# Mutating a minibinder against an Mrr-like N-terminal domain

The target is a bacterial protein annotated as a restriction system protein with an Mrr-like N-terminal domain, and the sequence used here may be just one domain of it.

Target sequence: MKRSDLKRYVVEALASLGVQGTFVDVAHEIWQRHETELRMSGDLFFTWQYDIRWAKQVLQDQGLLKIERTGQKSVWILK

The binding site is mostly helical and rich in aromatic side chains. Facing it is a helical minibinder of 74 residues.

Starting binder sequence: SIEEEVLEFFESEEHRRMAREHLRLIAEVGEERARERVLEEAKRLLAEGNAFRAAAYYSVFLEVPKLLRKLRAR

Backbone model:
């Protein structure tokens, strides 16, 4: 797995969650689906929970995802 | 405070506990030495079989110094 694969996995996770979820929801969903691959990804194993925030930003910049704040939470929503 | 704002960035109580520890380490030994200790602890967590938490612990540290720099620059 490479850092760039995380964009696809964020989309996959959000779709599985009913098209929206928080960072924590997305991180757990990616782990459930891709744990073995992540464990074999070298340094990405340690950084991937940071790197999914980068992936989210890229998707948002591309118009594929939006962020809505509800109080102290940010909800990631597939467009 | 800046430290409280850093903690509020994290929505998980577990991540906030990690961030609080990271802030303490940075204050005690500086960012570079704190990073070394955080990586050592993440490796220990992984060796114990706590892989998700190991990755979270290191990933939270990647955010904390960035947030500090951003908030101090205001």
């Amino acid at each position: 797995m490479k850092r760039s694969d995380l964009k696809r996995y964020v989309v996959e996770a959000l779709a599985s969650l009913g098209v929206q979820g928080t960072f924590v929801d997305v991180a757990h969903e990616i782990w459930q689906r891709h744990e073995t691959e992540l464990r074999m990804s070298g340094d990405l194993f340690f950084t991937w929970q940071y790197d999914i925030r980068w992936a989210k930003q890229v998707l948002q910049d591309q118009g594929l995802l939006k962020i809505e704040r509800t109080g102290q939470k940010s909800v990631w929503i597939l467009k | 405070s800046i430290e409280e704002e850093v903690l509020e960035f994290f929505e998980s109580e577990e991540h906030r506990r990690m961030a609080r520890e990271h802030l303490r380490l940075i204050a005690e030994v500086g960012e570079e030495r704190a990073r070394e200790r955080v990586l050592e602890e993440a490796k220990r967590l992984l060796a114990e079989g706590n892989a998700f938490r190991a990755a979270a612990y290191y990933s939270v540290f990647l955010e904390v110094p960035k947030l500090l720099r951003k908030l101090r620059a205001r």

The binder's fourth helix lies across the target's Trp31, the stretch from Phe45 to Tyr50, and Arg53. Its third helix also meets target Phe45 and Phe46, while earlier parts of the chain reach target Phe23, Arg53, Lys73 and Ser74.

All structures and effects described here come from computation, and none has been measured in an experiment. Every mutation is in the binder, and each mutant is built on the best design so far and compared with it.

## E63T

What happens when threonine replaces Glu63 in the binder's fourth helix?

With E63T, predicted affinity falls. Glu63 rests against target Tyr50 and forms a salt bridge with target Arg53, whereas the short, neutral threonine only grazes Tyr50. Binder Glu11 and His15 gain hydrogen bonds, but these apparently cannot make up for the salt bridge and for packing lost elsewhere. The starting design stays.

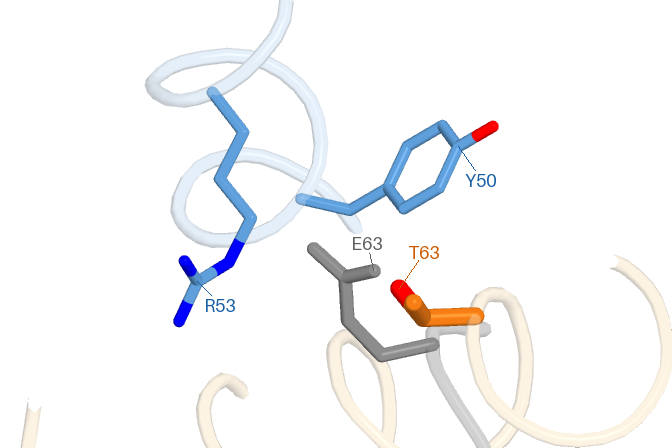
E63T beside target Tyr50 and Arg53, with the old side chain in gray, the new one in orange and target residues in blue. Each close-up shows one of several predicted models, with close polar atoms joined by dashes; the text counts only contacts that most of the models share.

## A56T and L62M

How does the binder fare with threonine at 56 and methionine at 62?

The A56T and L62M mutant is far less likely to bind, by the model, and cannot be placed reliably on the target. Beforehand, binder Ala56 just brushes target Gln49, and Leu62 lies against target Thr47 and Tyr50. A branched threonine may crowd the interface, or a flexible methionine may fit less snugly, but their effects cannot be separated. Neither is kept.

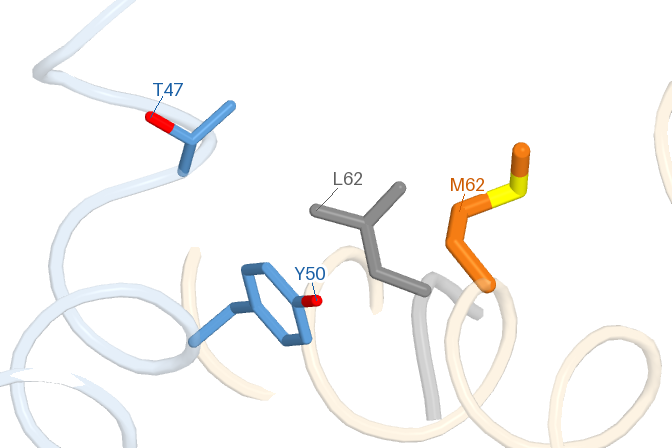
L62M with target Thr47 and Tyr50.

## A51E

What does glutamate do in place of the binder's Ala51?

A51E underperforms badly in silico and is dropped. The alanine's methyl group sits against target Trp31 and Phe45, and the mutant has no dependable binding arrangement. A longer, charged side chain is probably hard to accommodate against these rings, where it would have to shed water.

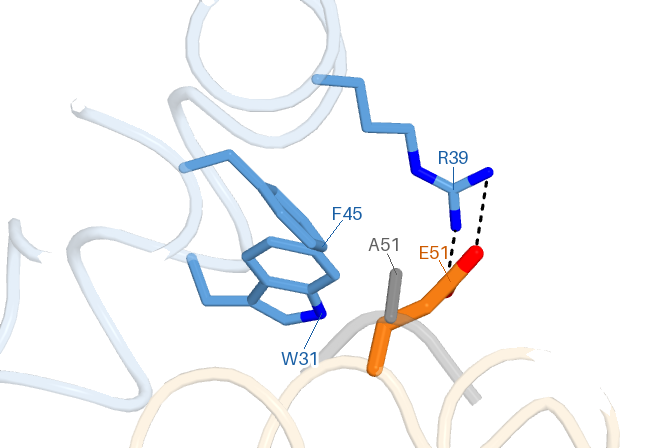
A51E with target Trp31, Arg39 and Phe45.

## E11L and F52S

What if the binder takes leucine at 11 and serine at 52?

Predicted affinity falls steeply with E11L and F52S, and the model finds no convincing complex. In the starting design, Glu11 touches target Lys73 and hydrogen-bonds to the backbone of Ser74. Binder Phe52 nestles among target Ala27, His28, Trp31, Trp48 and Gln49. Losing that ring is a plausible cause, though leucine also gives up a hydrogen-bonding group, so neither mutation can be singled out. Both are discarded.

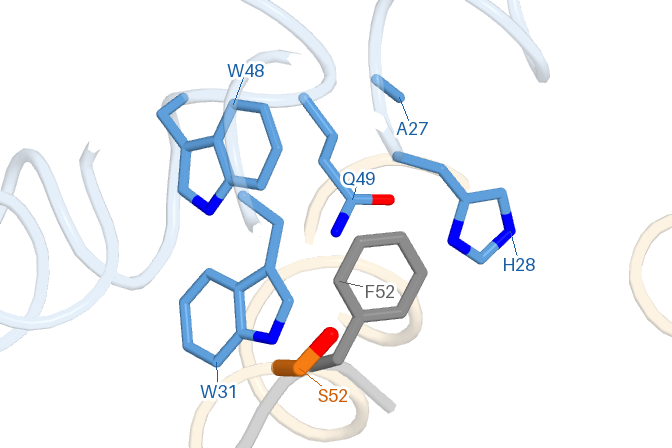
F52S, laid onto the earlier design's pose, with target Ala27, His28, Trp31, Trp48 and Gln49.

## A55H

How does histidine compare with alanine at binder position 55?

By the model, A55H makes binding much less likely. Ala55 leans only on target Phe45. Histidine reaches target Trp31, Phe45, Phe46, Trp48 and Gln49, and hydrogen-bonds to Trp48 and the Phe45 backbone. However, binder Ala42, Ala51 and Phe52 each lose some packing, which suggests that the ring makes its contacts at its neighbours' expense. Alanine remains.

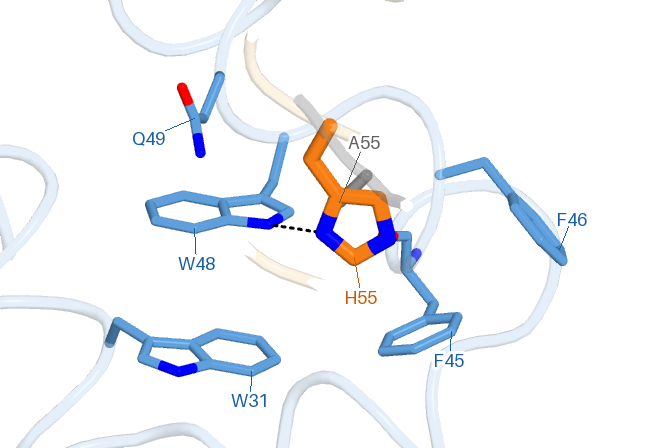
A55H with target Trp31, Phe45, Phe46, Trp48 and Gln49.

## E11D

What comes of shortening Glu11, in a binder loop, to aspartate?

E11D outperforms the starting design in silico and becomes the best design so far. Aspartate keeps the negative charge but gives up the close contact with target Lys73 and the hydrogen bond to Ser74. It only skims those residues and target Thr22, Phe23, Val24 and Gln72, while binder Ala55 eases off target Phe45. The contacts do not explain the gain.

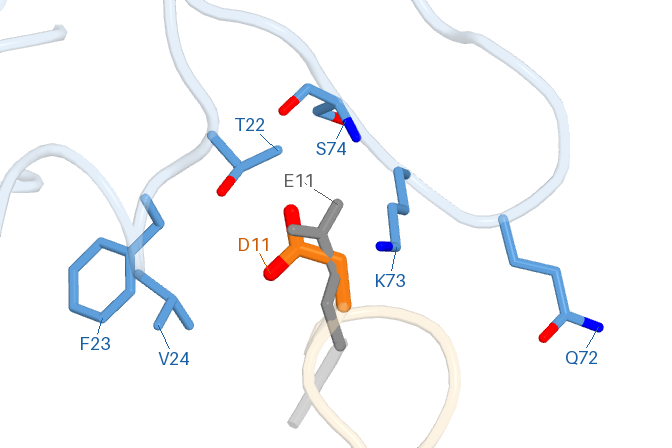
E11D with target Thr22, Phe23, Val24, Gln72, Lys73 and Ser74.

## F52L

What is the effect of leucine in place of the binder's Phe52?

F52L brings a large fall in predicted affinity. Leucine keeps the backbone hydrogen bond to target Gln49 and still meets Trp31 and Trp48, but it loses the ring's packing against target Ala27, His28 and Gln49. Being hydrophobic seems insufficient in a pocket that suits a broad, flat side chain. Phe52 is retained.

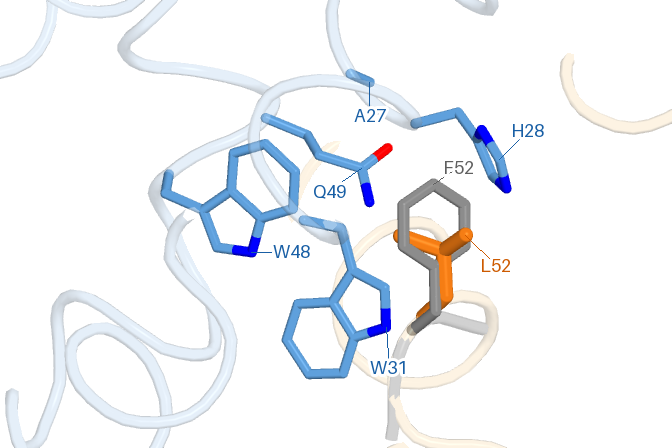
F52L with target Ala27, His28, Trp31, Trp48 and Gln49.

## A55F

What happens with phenylalanine at binder position 55?

The A55F mutant underperforms by a wide margin in silico and is set aside. In the best design so far, Ala55 lies just within reach of target Phe45, Phe46, Trp48 and Gln49. An aromatic ring would match those neighbours chemically, yet no reliable complex emerges, probably because there is too little room.

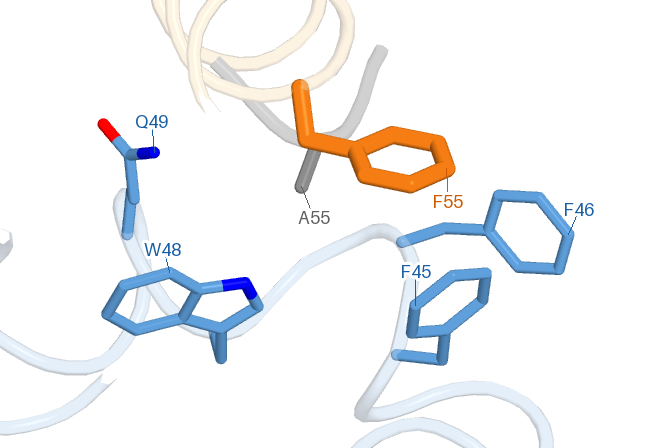
A55F with target Phe45, Phe46, Trp48 and Gln49.

## F52V

How does valine serve at binder position 52?

F52V leaves the design far less likely to bind, by the model, with no trustworthy placement on the target. Valine is probably too short to span the pocket from target Ala27 and His28 to Trp48 as phenylalanine does, and its branching is less suited to a helix. The mutation is not kept.

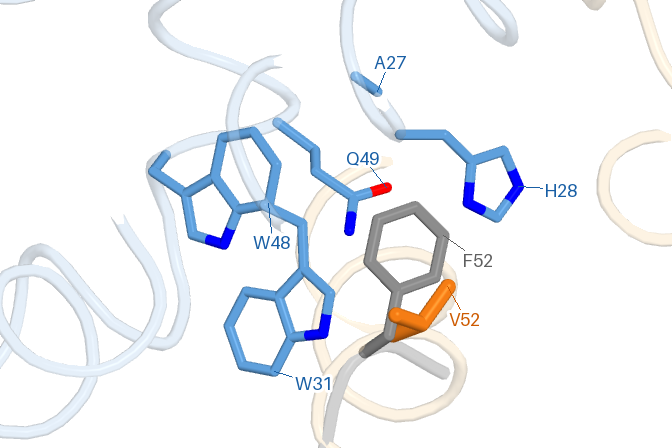
F52V, laid onto the earlier design's pose, with target Ala27, His28, Trp31, Trp48 and Gln49.

## L46H

What if Leu46, in the binder's third helix, becomes histidine?

Predicted affinity falls sharply with L46H, so leucine stays. Both side chains rest on target Phe45, but in the mutant, binder Ser59 loses its hydrogen bond to the target Gln49 backbone and Glu63 loses its salt bridge with target Arg53. The more polar ring may shift how the neighbouring fourth helix sits.

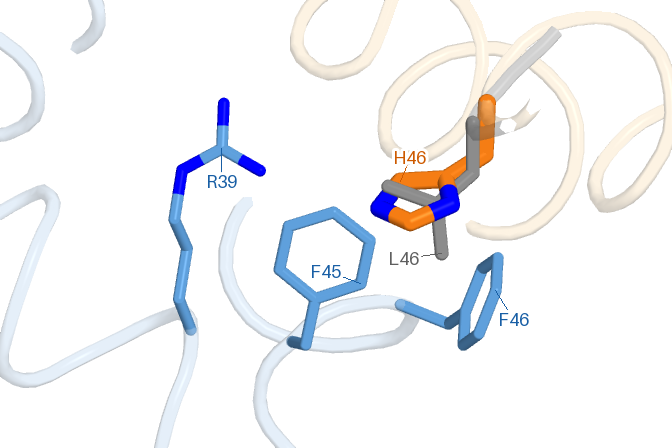
L46H with target Arg39, Phe45 and Phe46.

## L62V

What follows from exchanging the binder's Leu62 for valine?

In silico, L62V underperforms heavily and is dropped. Leucine covers target Thr47 and Tyr50, while the mutant cannot be positioned with any certainty. Valine is shorter and branches closer to the backbone, so it may fail to reach that surface.

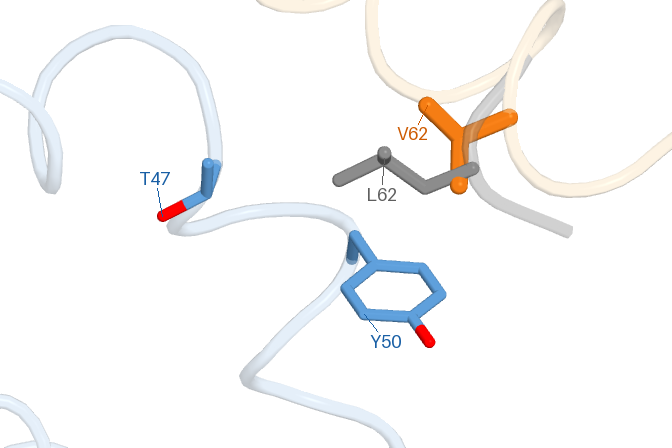
L62V with target Thr47 and Tyr50.

## Y58F

What does removing the hydroxyl from the binder's Tyr58 do?

Y58F lowers predicted affinity, and this mutant is not carried forward. Tyrosine contacts target Phe46 and Thr47, whereas phenylalanine here keeps only Phe46. New contacts appear elsewhere, but others go, including the hydrogen bond from binder Ser59 to the target Phe46 backbone. The exchange seems unfavorable on balance.

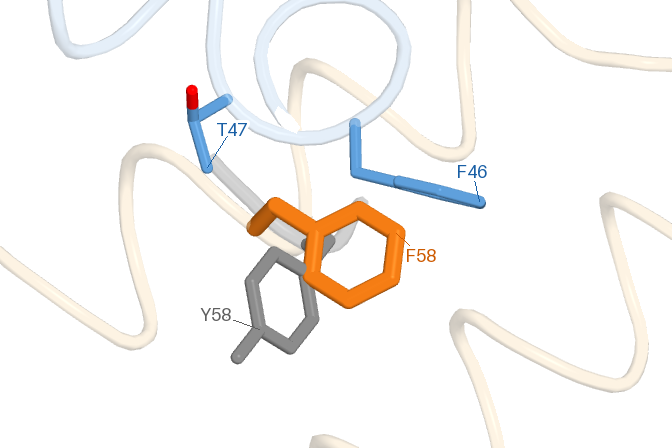
Y58F with target Phe46 and Thr47.

## F52Q

How does the binder respond to glutamine at position 52?

With F52Q, the model rates binding as much less likely and settles on no clear complex. A flexible, polar amide is presumably a poor substitute for a ring beside target Trp31 and Trp48. As with leucine and valine, the design with Phe52 stays ahead.

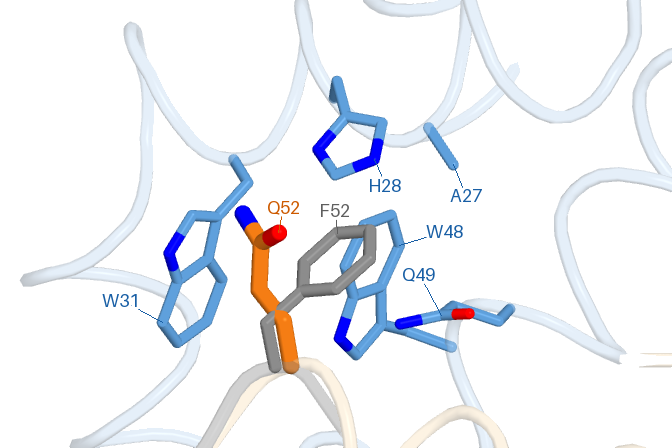
F52Q, laid onto the earlier design's pose, with target Ala27, His28, Trp31, Trp48 and Gln49.

## L46M and A55H

What happens when methionine at binder position 46 accompanies histidine at 55?

Together, L46M and A55H cause a steep fall in predicted affinity, and both are discarded. Leu46 lies on target Phe45 and Ala55 lightly meets the same patch, but the mutant yields no credible bound structure. A55H alone does badly in the starting design, so crowding is a reasonable suspect. The part played by methionine is unknown.

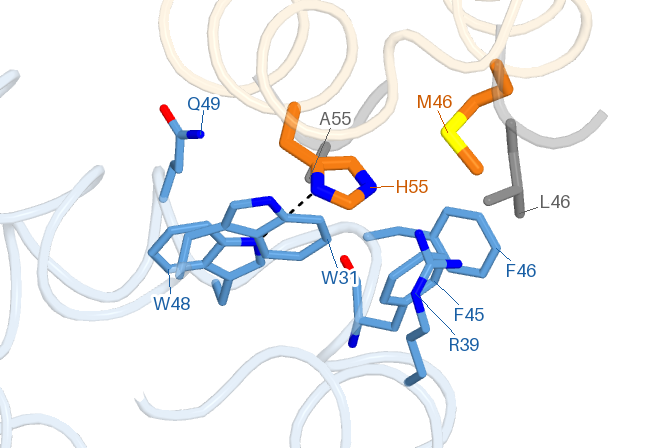
A55H and L46M with target Trp31, Arg39, Phe45, Phe46, Trp48 and Gln49.

## A55I

What about isoleucine at binder position 55?

A55I greatly underperforms the best design so far in silico. It turns alanine's glancing contacts with target Phe45, Phe46, Trp48 and Gln49 into close ones. Yet binder Ala42, Ala51 and Phe52 lose packing against target Phe46, Phe45 and Gln49 respectively, just as with histidine. Extra bulk seems to prop the surfaces apart, and Ala55 is kept.

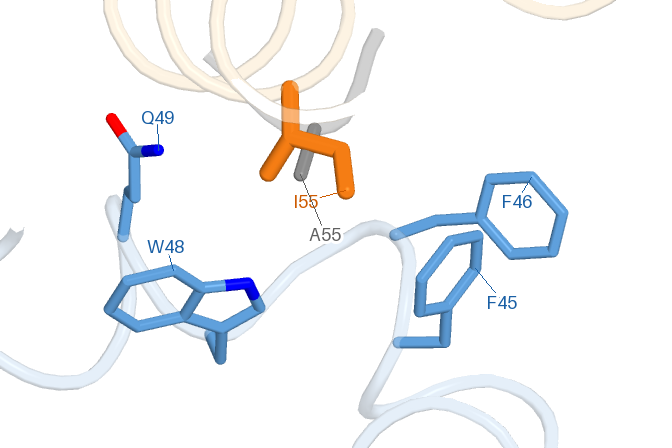
A55I with target Phe45, Phe46, Trp48 and Gln49.

## K66E

What does reversing the charge of the binder's Lys66 do?

Predicted affinity rises with K66E, which joins E11D in the best design so far. Lysine hydrogen-bonds to target Tyr50, and glutamate does so while also lying against that residue. Binder Glu63 loses some packing with target Arg53 but keeps the salt bridge. The closer fit to Tyr50 may explain the gain, perhaps helped by added negative charge on a helix facing Arg53.

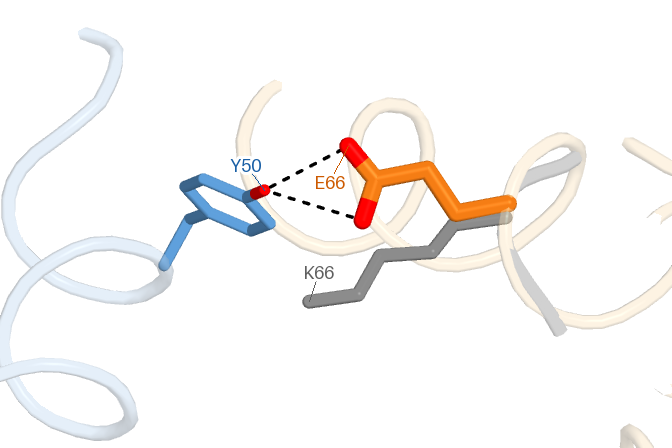
K66E with target Tyr50.

## S12D and Y58F

How does the binder fare with aspartate at 12 and phenylalanine at 58?

The S12D and Y58F mutant is more likely to bind, by the model, and becomes the best design so far. Asp12 settles against target Val24, which serine hardly reaches, and binder Asp11 gains a hydrogen bond to the target Ser74 backbone. This time Phe58 keeps the tyrosine's contacts with both target Phe46 and Thr47. The loop may be responsible, but S12D is not tested alone, and the single Y58F mutant lacks K66E, so the credit belongs to the pair.

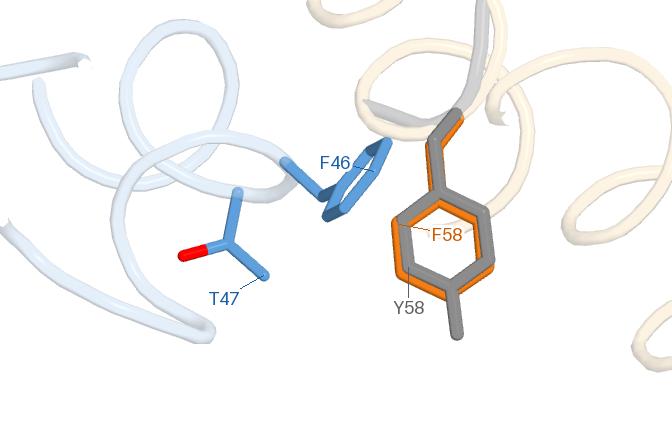
Y58F with target Phe46 and Thr47.

## E63R

What if the binder's Glu63 becomes arginine?

E63R sends predicted affinity far down and is not adopted. Arginine still lies against target Tyr50, but the salt bridge to target Arg53 is gone and like charges would repel. Binder Asp11 pairs with Arg53 instead, losing its contact with target Lys73 and its hydrogen bond to Ser74, while binder Phe9 comes off Arg53. As with E63T, the likely lesson is that this position needs its negative charge.

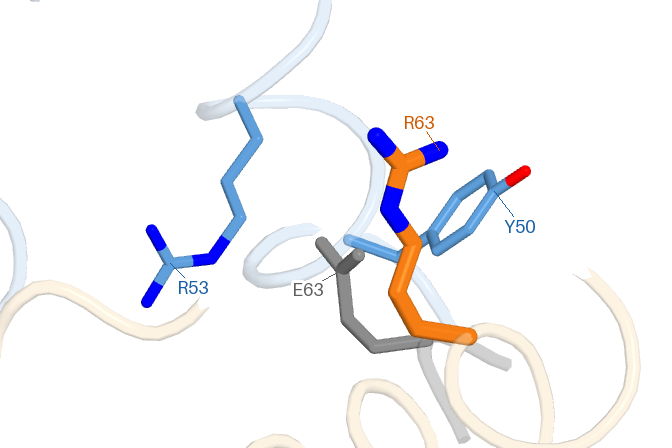
E63R with target Tyr50 and Arg53.

## The design with E11D, S12D, Y58F and K66E

The best design overall carries these four mutations. It far outperforms the starting design in silico, and its interface is predicted with confidence.

Final binder sequence: SIEEEVLEFFDDEEHRRMAREHLRLIAEVGEERARERVLEEAKRLLAEGNAFRAAAYFSVFLEVPELLRKLRAR

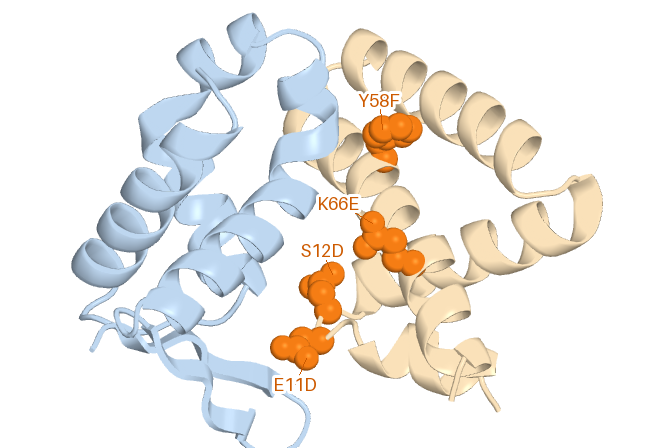
The whole final complex, with the target in pale blue, the binder in pale orange and the side chains that differ from the start as orange spheres.

## What this target wants from a binder

The predictions favor a helix that fits closely against the target's aromatic surface. Binder position 52 calls for phenylalanine in the pocket around target Trp31 and Trp48. Leucine is preferred at 46, against target Phe45, and at 62, against target Thr47 and Tyr50. An aromatic ring at 58 covers target Phe46 and Thr47, although phenylalanine there comes out ahead only in combination with other mutations. Binder Ser59 hydrogen-bonds to the target backbone, and Phe9 and His15 meet target Arg53 and Phe23, but alternatives at these positions are untested.

Around this core, the model favors acidic binder residues: Glu63 for target Arg53, Glu66 for target Tyr50, and a loop with Asp11 near target Lys73 and Ser74. Asp12, beside target Val24, is supported only together with Phe58.

The changes to avoid, by these predictions, are bulk at binder position 55, glutamate at 51, smaller or polar side chains at 52, histidine at 46, valine at 62 and loss of the acid at 63. Where alanine already fits at 55, a larger side chain can add contacts and still lower predicted affinity.